# Tuning a minibinder against a DUF1064 domain-containing protein

A phenylalanine on a helix near the N-terminus was the landmark of this site on a DUF1064 domain-containing protein. The site also included a proline-bearing loop and strands with backbone available for pairing.

Target sequence: MRRKSTDNTDTMTASEFRRLISGDLPRNSITIGNRKVLNATKTEENGVIFDSRLERYMHDLLKSHGIGFLFQKRYTLQEPFTYNGENVRAITYTLDFYLPDYDMAIDTKGMATQQGKLRIKMLKRLFADLGRTTTIELPRTKDECAALVARLTSNR

Starting minibinder, 68 residues: QILEISKKERKALEDFRADPSKAEGASKAINSLVSKSYEDGGSGTYHRTYSLAELKVMADRVLNALDQ

A model of the two together, with the target as the first chain:
Amino acid sequence: MRRKSTDNTDTMTASEFRRLISGDLPRNSITIGNRKVLNATKTEENGVIFDSRLERYMHDLLKSHGIGFLFQKRYTLQEPFTYNGENVRAITYTLDFYLPDYDMAIDTKGMATQQGKLRIKMLKRLFADLGRTTTIELPRTKDECAALVARLTSNR
Amino acid sequence: QILEISKKERKALEDFRADPSKAEGASKAINSLVSKSYEDGGSGTYHRTYSLAELKVMADRVLNALDQ
């Protein structure tokens, strides 16, 4: 029997799912219905809050080119623990964009501070421990964001 | 990793397959499932827009795989 379990619990492996939704799709055109949200500059009607103007610029650029991304993905770089009765909070990192189709992480602000630079190093360690070869891009200007997206779309 | 597809997500895909005007719900279901499929020590929400043709192929493939 090839069927899955009960009607209450439909399951498949994550890699099977990703394969199903990524292979041999019809030629893409961006649905016009989302154009209005690309022009928002303040409180976002799509429920997205930006940390910076560069993050906003990159977000709009990815959407306008039809590139899927995980937005503001939060990683635990170090789990919380107890030290001599004191609760030590987790160290976390919020990644601006992860592009699954390219296995690429993009951060528009991580090089701005020494703490950000440290957390990027910790993120690299986390990825290495997971056996990942994820590309990490750190554009600092609109021109760098545009060049990055141009590179991604020219390889399609 | 085992990806669980909720009844709400499945229904959204089924509703779209029966009625193309239900594309928004199917799009949200696919994006929710993509988000859940990436377990790598972080969490986030997946953002993508789809054409109707893409959604039809995706919904058919997912539902067919569940119902084999």
């Amino acid at each position: 029997m090839r069927r899955k379990s009960t009607d209450n619990t439909d399951t498949m492996t994550a890699s099977e799912f990703r394969r199903l939704i990524s292979g041999d799709l019809p030629r893409n055109s961006i649905t016009i219905g989302n154009r209005k949200v690309l022009n928002a500059t303040k409180t976002e009607e799509n429920g997205v809050i930006f940390d910076s103007r560069l993050e906003r610029y990159m977000h709009d650029l990815l959407k306008s080119h039809g590139i899927g991304f995980l937005f503001q993905k939060r990683y635990t770089l170090q789990e919380p623990f107890t030290y001599n009765g004191e609760n030590v909070r987790a160290i976390t990192y919020t990644l601006d964009f992860y592009l699954p189709d390219y296995d690429m992480a993009i951060d528009t602000k991580g090089m701005a501070t020494q703490q950000g630079k440290l957390r990027i190093k910790m993120l690299k360690r986390l990825f290495a421990d997971l056996g990942r070869t994820t590309t990490i891009e750190l554009p600092r200007t609109k021109d760098e964001c545009a060049a990055l997206v141009a590179r991604l779309t020219s390889n399609r | 990793q085992i990806l669980e597809i909720s009844k709400k997500e499945r229904k959204a895909l089924e509703d779209f397959r029966a009625d193309p005007s239900k594309a928004e719900g199917a799009s949200k279901a696919i994006n929710s499932l993509v988000s859940k499929s990436y377990e790598d020590g972080g969490s986030g929400t997946y953002h993508r827009t789809y054409s109707l043709a893409e959604l039809k192929v995706m919904a058919d493939r997912v539902l067919n795989a569940l119902d084999q």

All structures here were computed, and every verdict on binding was a prediction from scoring a modeled interface, not a measurement.

The binder's first strand paired with the target around M12, and its second with target F69 and F71. Its second and third helices gathered around target F17. Each mutant was made from, and compared with, the best design so far, called the template.

## R to M at position 61, L to S at position 66

Changing R to M at position 61 and L to S at position 66 was predicted to impair binding severely. In the binder's third helix, R61 had hydrogen-bonded to the backbone of target L20, G23 and D24, while L66 had rested against target D10 and M12. Methionine cannot donate those bonds, and serine offers little nonpolar surface. The mutant could not be placed reliably, however, and neither mutation could be blamed alone.

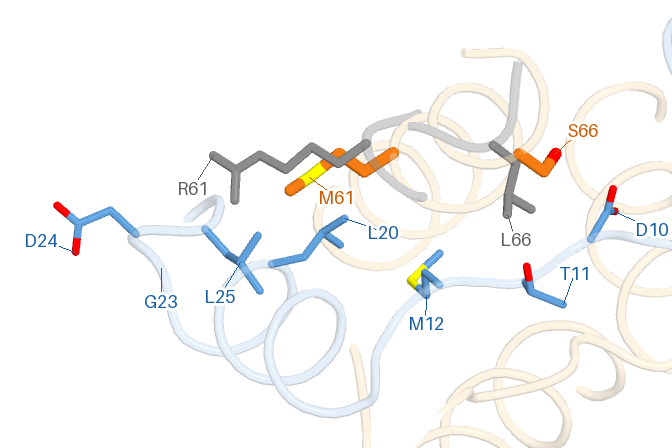
R to M at position 61 and L to S at position 66, with old side chains gray, new ones orange, and target residues including D10, M12, L20 and D24 blue. Each close-up shows one of several predicted models, with close polar atoms joined by dashes; the text follows the consensus of the predictions, so the two can differ.

## S to T at position 51

With S to T at position 51, predicted affinity was essentially unchanged. This binder loop serine had only grazed target S29 and T31. Threonine, with its extra methyl group, settled against target I30 and T31, but the closer fit brought no evident benefit and was not kept.

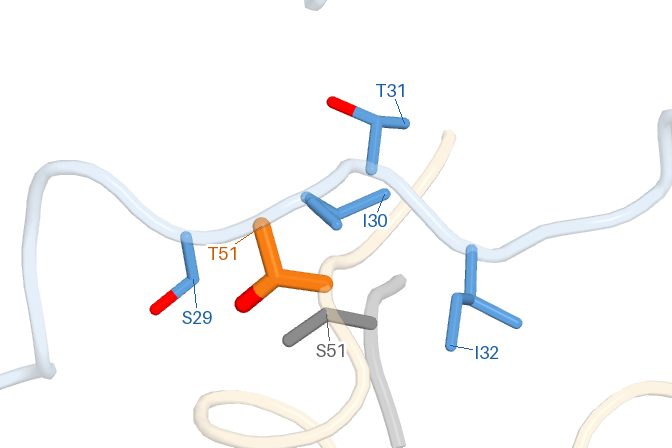
S to T at position 51, beside target S29, I30, T31 and I32.

## A to M at position 53, D to P at position 67

The mutant with A to M at position 53 and D to P at position 67 was level with the template by the score. In the third helix, methionine kept alanine's contact with target P26 and also reached target N28. Binder D67 had lacked a stable partner, and proline merely brushed target T9 and D10. Proline usually disrupts helices, but probably mattered little so near the chain's end.

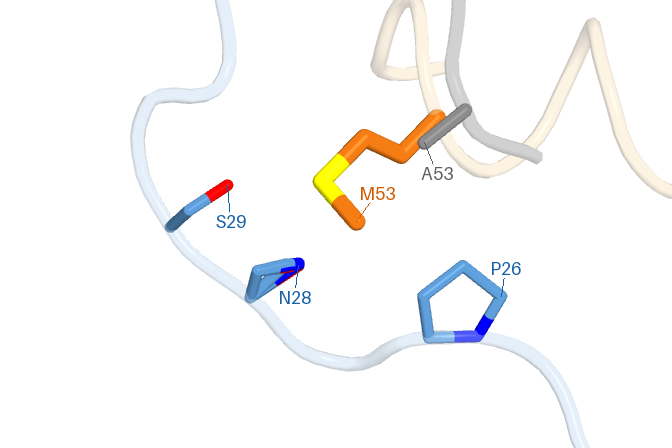
A to M at position 53, with target P26, N28 and S29.

## A to I at position 53

Mutating A to I at position 53 was expected to leave affinity about the same. Both side chains lay against target P26, suggesting that a methyl group already supplied what this contact needed.

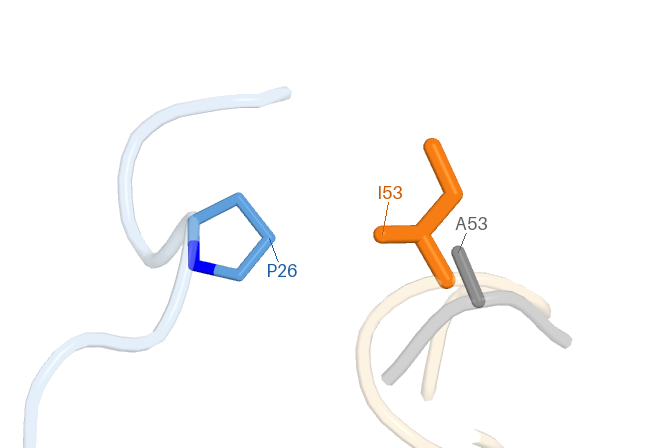
A to I at position 53, next to target P26.

## E to P at position 4, R to W at position 61

Together, E to P at position 4 and R to W at position 61 made no clear difference to predicted binding. In the first strand, binder E4 had leaned on target T11, which proline only skimmed. Tryptophan gave up arginine's hydrogen bonds but spread over target L20, I21, G23, D24 and L25, and binder L3 gained contact with target M12. Broad surface contact may have compensated for the lost polar bonds.

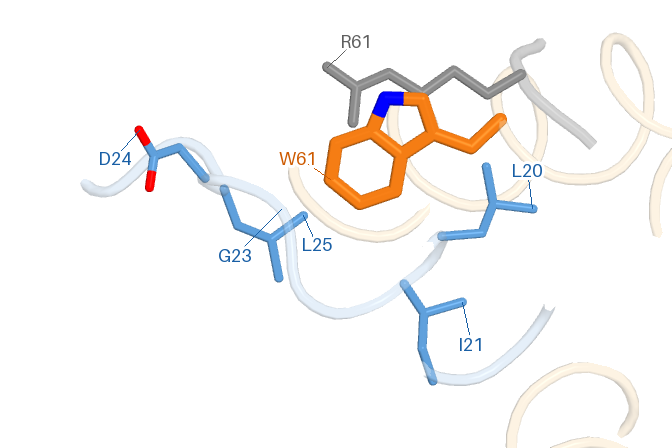
R to W at position 61, among target L20, I21, G23, D24 and L25.

## Y to I at position 46

Predicted affinity was far lower after Y to I at position 46. From the second strand, tyrosine had covered target G68, F69, L70 and P100. The mutant had no dependable bound arrangement to inspect, but a compact, branched side chain probably could not replace the reach and flat face of the ring.

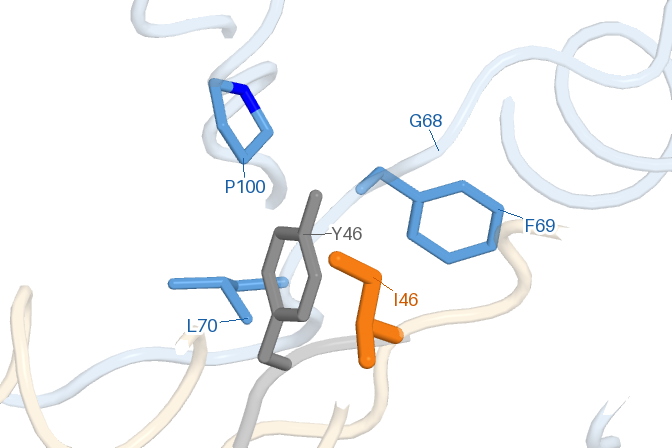
Y to I at position 46, with target G68, F69, L70 and P100.

## E to D at position 54, L to D at position 66

Combining E to D at position 54 with L to D at position 66 was expected to reduce affinity. Binder D54 made firmer contact with target L25 than glutamate had. Binder D66, however, replaced leucine's contacts with a negative charge near target D10, and target M12 lost binder I5 while gaining binder L3. Repulsion was a plausible cause, although the mutations were not separated.

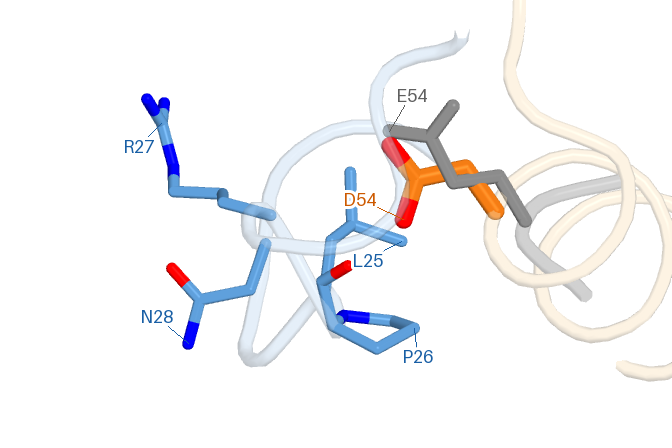
E to D at position 54, near target L25, P26, R27 and N28.

## G to D at position 41

Changing G to D at position 41 was predicted to improve binding. The loop glycine had made only glancing contact with target R74, Y75 and T76, whereas aspartate formed a salt bridge with that arginine. Binder S37 gained a hydrogen bond to target R18, binder S43 rearranged against target R74, and binder D40 lost its bridge to target R132. An added acid seemed to suit this basic patch, and the mutant replaced the starting design as the template.

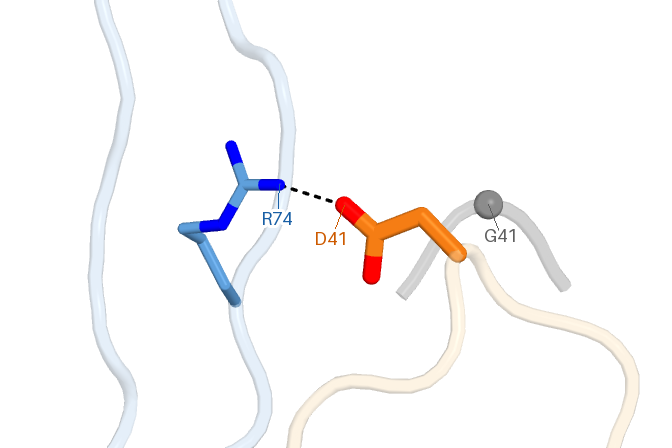
G to D at position 41 beside target R74, with the old binder laid onto the new pose.

## K to L at position 7

Predicted affinity held steady with K to L at position 7. Neither the template's lysine nor the new leucine made lasting contact with the target from the first helix, so there was apparently little to gain or lose.

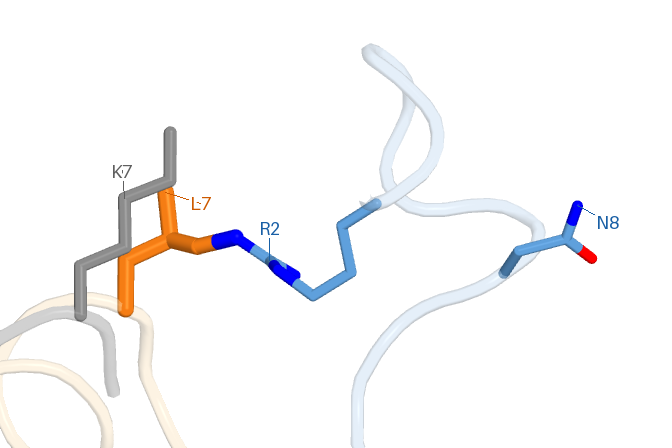
K to L at position 7, with target R2 and N8.

## A to E at position 53

The mutation A to E at position 53 was neutral by the score. Glutamate touched target P26, as alanine, methionine and isoleucine had. The position appeared to tolerate charge as well as bulk, and the template kept alanine.

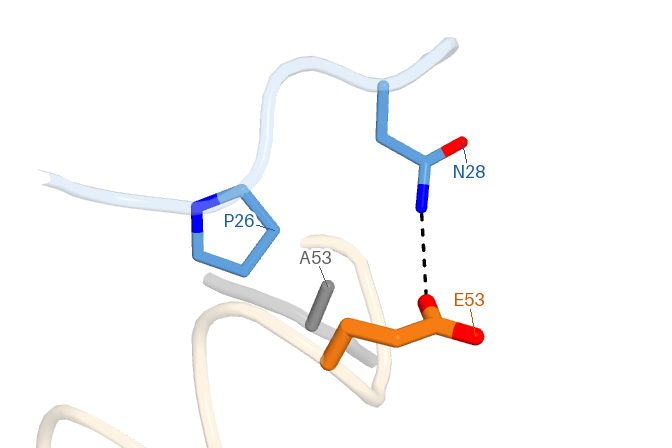
A to E at position 53, near target P26 and N28.

## L to I at position 33, E to Q at position 54

Pairing L to I at position 33 with E to Q at position 54 was predicted to boost binding. In the second helix, isoleucine preserved the contact with target F17. Binder E54 had hardly reached target L25 and P26, but glutamine lay against the proline and hydrogen-bonded to its backbone. An amide can donate to a backbone carbonyl where a carboxylate cannot, which may explain the gain, though neither mutation was tested alone. Both entered the template.

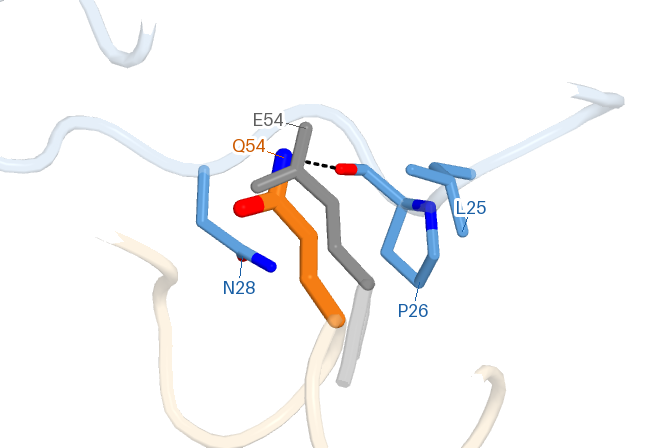
E to Q at position 54, with target L25, P26 and N28.

## T to D at position 49

The mutant with T to D at position 49 was inferior by the score. The loop threonine had lightly touched target K63 and G66, and aspartate formed a salt bridge with that lysine. Meanwhile, binder D40 lost its bridge to target K73, and binder S43 traded its side-chain contacts with target R74 for a backbone bond. Those changes may have outweighed the new charge pair.

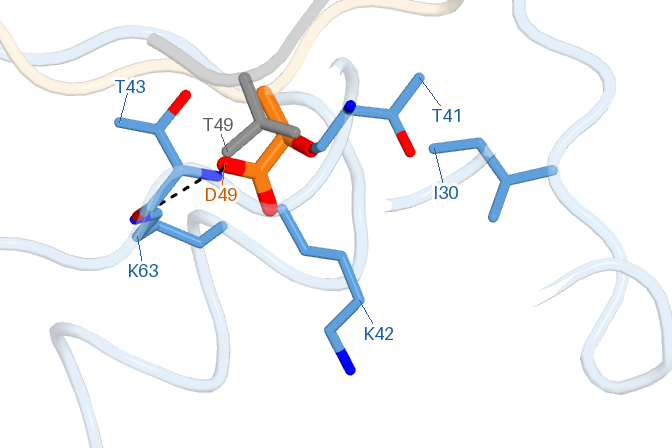
T to D at position 49, with target residues including I30, K42 and K63.

## H to W at position 47

Mutating H to W at position 47 was predicted to diminish binding sharply. In the second strand, histidine had nestled against target F69 and F71. Tryptophan kept the backbone bond and contact with target F69, but left F71 for target V48, H59 and K63. Contacts in the preceding binder loop also shifted, with D40 losing target K73. The larger ring probably fitted poorly, despite its wider reach.

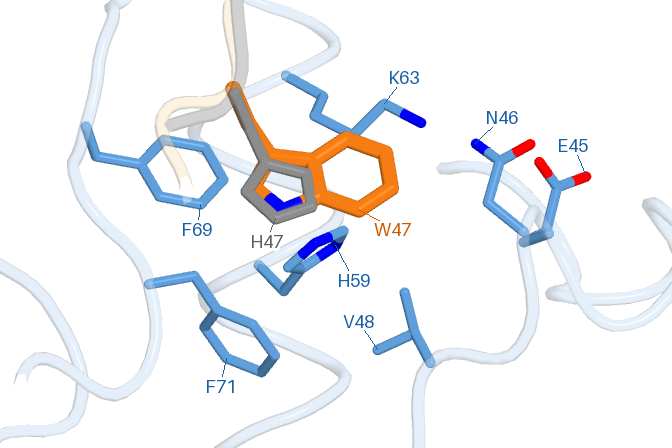
H to W at position 47, among target residues including H59, K63, F69 and F71.

## S to P at position 43, T to D at position 49

With S to P at position 43 and T to D at position 49, predicted affinity roughly matched the template's. Proline stayed against target R74, bonding through its backbone where serine had used its side chain. Binder D49 again paired with target K63, and binder D40 again lost target K73. Since D49 alone had been inferior, proline appeared to offset its cost, though the contacts did not show how. Neither mutation was kept.

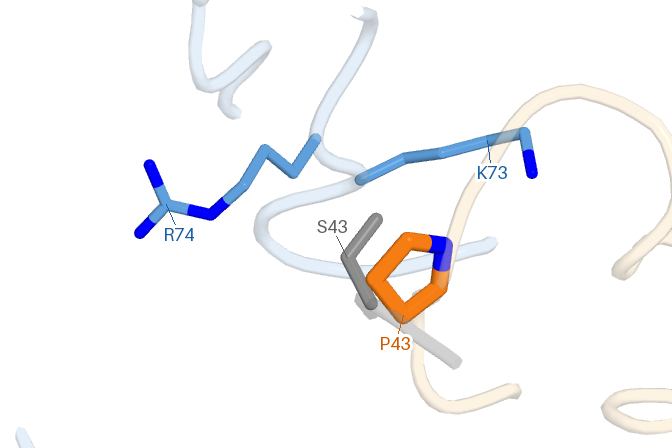
S to P at position 43, beside target K73 and R74.

## Y to D at position 38, T to Y at position 45

The mutant carrying Y to D at position 38 and T to Y at position 45 was far inferior by the score. From the second helix, binder Y38 had spanned target R18, L70 and P100. Aspartate retained only the leucine and added a salt bridge to target K73. Position 45 kept its backbone bond to target F71, but binder H47 lost that ring, and binder S37 lost a hydrogen bond to target R18. Removing Y38 plausibly did the damage, although Y45 may have contributed.

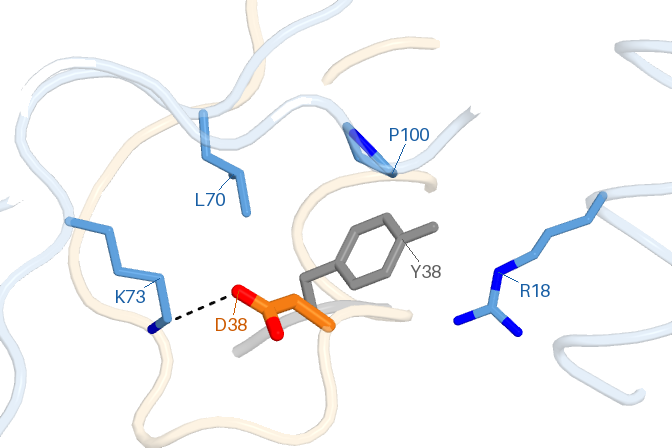
Y to D at position 38, with target R18, L70, K73 and P100.

## E to A at position 39

No real change in affinity was expected from E to A at position 39. Neither loop residue engaged the target consistently, and binder Y46 regained an earlier contact with target P100 without apparent benefit.

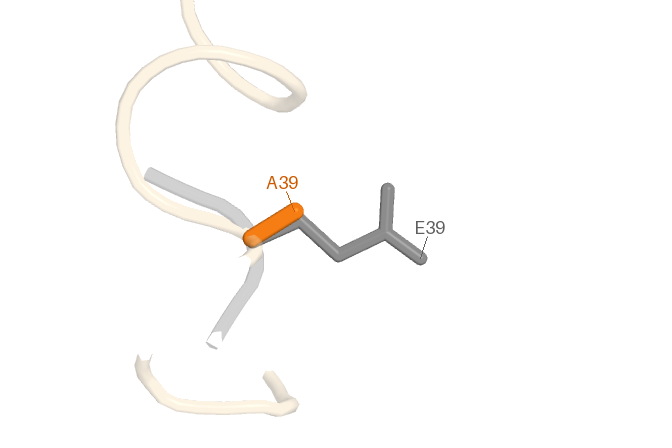
E to A at position 39, with no target residue close enough to draw.

## S to Y at position 43, T to M at position 45

Predicted affinity was lower with S to Y at position 43 and T to M at position 45. Methionine preserved the backbone pairing with target F71, while tyrosine held target R74 only by a backbone bond. Binder D40 lost target K73 as binder D41 gained a bridge to target R132. Added bulk may have unsettled the loop, but the contacts singled out neither mutation.

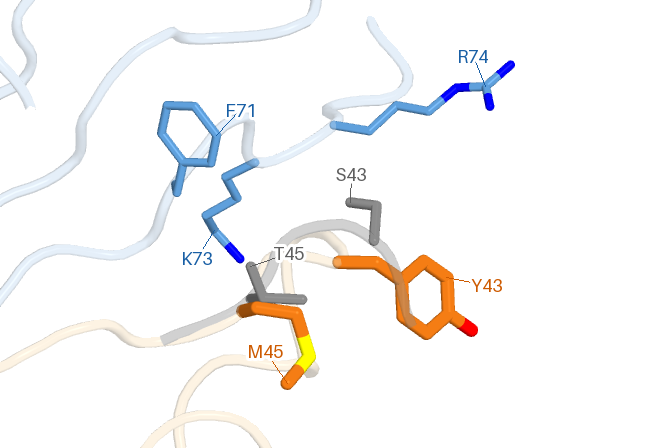
S to Y at position 43 and T to M at position 45, with target F71, K73 and R74.

## L to E at position 66

Changing L to E at position 66 was expected to reduce affinity greatly. Where leucine had rested on target D10 and M12, glutamate brought a like charge close to the aspartate. The binder shifted, and its I5 lost target M12. This isolated mutation supported a need for nonpolar contact here, consistent with the earlier mutants containing serine or aspartate, with repulsion a likely extra cost for the acids.

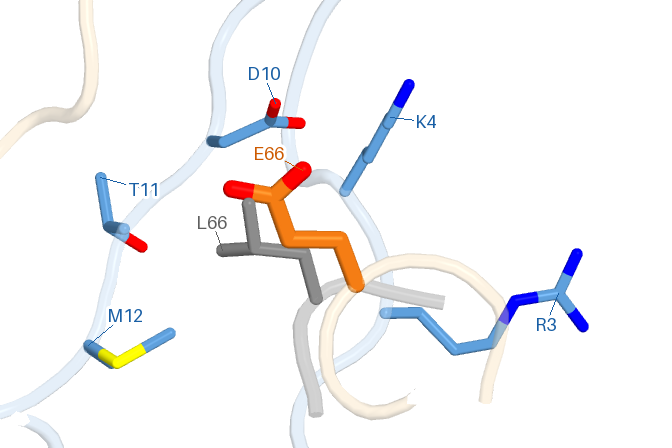
L to E at position 66, near target residues including D10, T11 and M12.

## The resulting design

The best design carried G to D at position 41, L to I at position 33 and E to Q at position 54, and was far superior to the start by the score.

Final sequence: QILEISKKERKALEDFRADPSKAEGASKAINSIVSKSYEDDGSGTYHRTYSLAQLKVMADRVLNALDQ

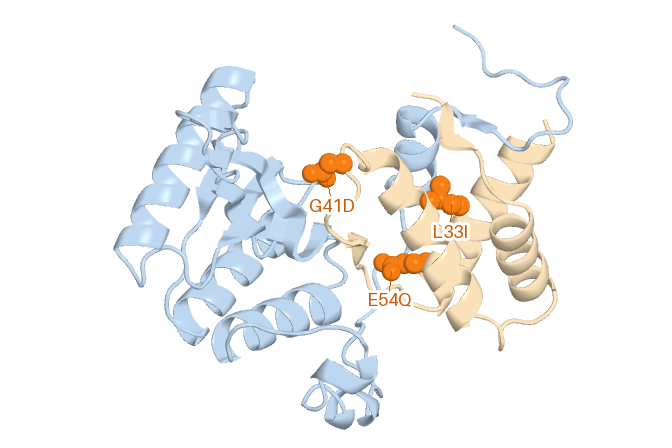
The whole final complex, with the target pale blue, the binder pale orange, and side chains that differ from the start as orange spheres.

## What this target wanted from a binder

The predictions favored backbone pairing through binder positions 1, 3, 5, 45 and 47, with nonpolar side chains at 3, 30, 33, 34 and 62 surrounding target F17. They favored tyrosine at 46, histidine at 47, leucine at 66 and probably tyrosine at 38. Position 61 seemed to accept either arginine's hydrogen bonds or tryptophan's broad surface.

Predicted gains came from aspartate at 41, near the target's basic patch, and from glutamine at 54 together with isoleucine at 33. The salt bridge from binder D41 was not a steady feature of the final model, so its benefit may have reflected general charge complementarity. Binder positions 7, 39, 51 and 53 tolerated the substitutions tried.

The predictions argued against an acid at 66, removing the ring at 46, enlarging the ring at 47, and aspartate at 49 on its own. They also gave reason to distrust a new salt bridge whenever established contacts were lost along with it.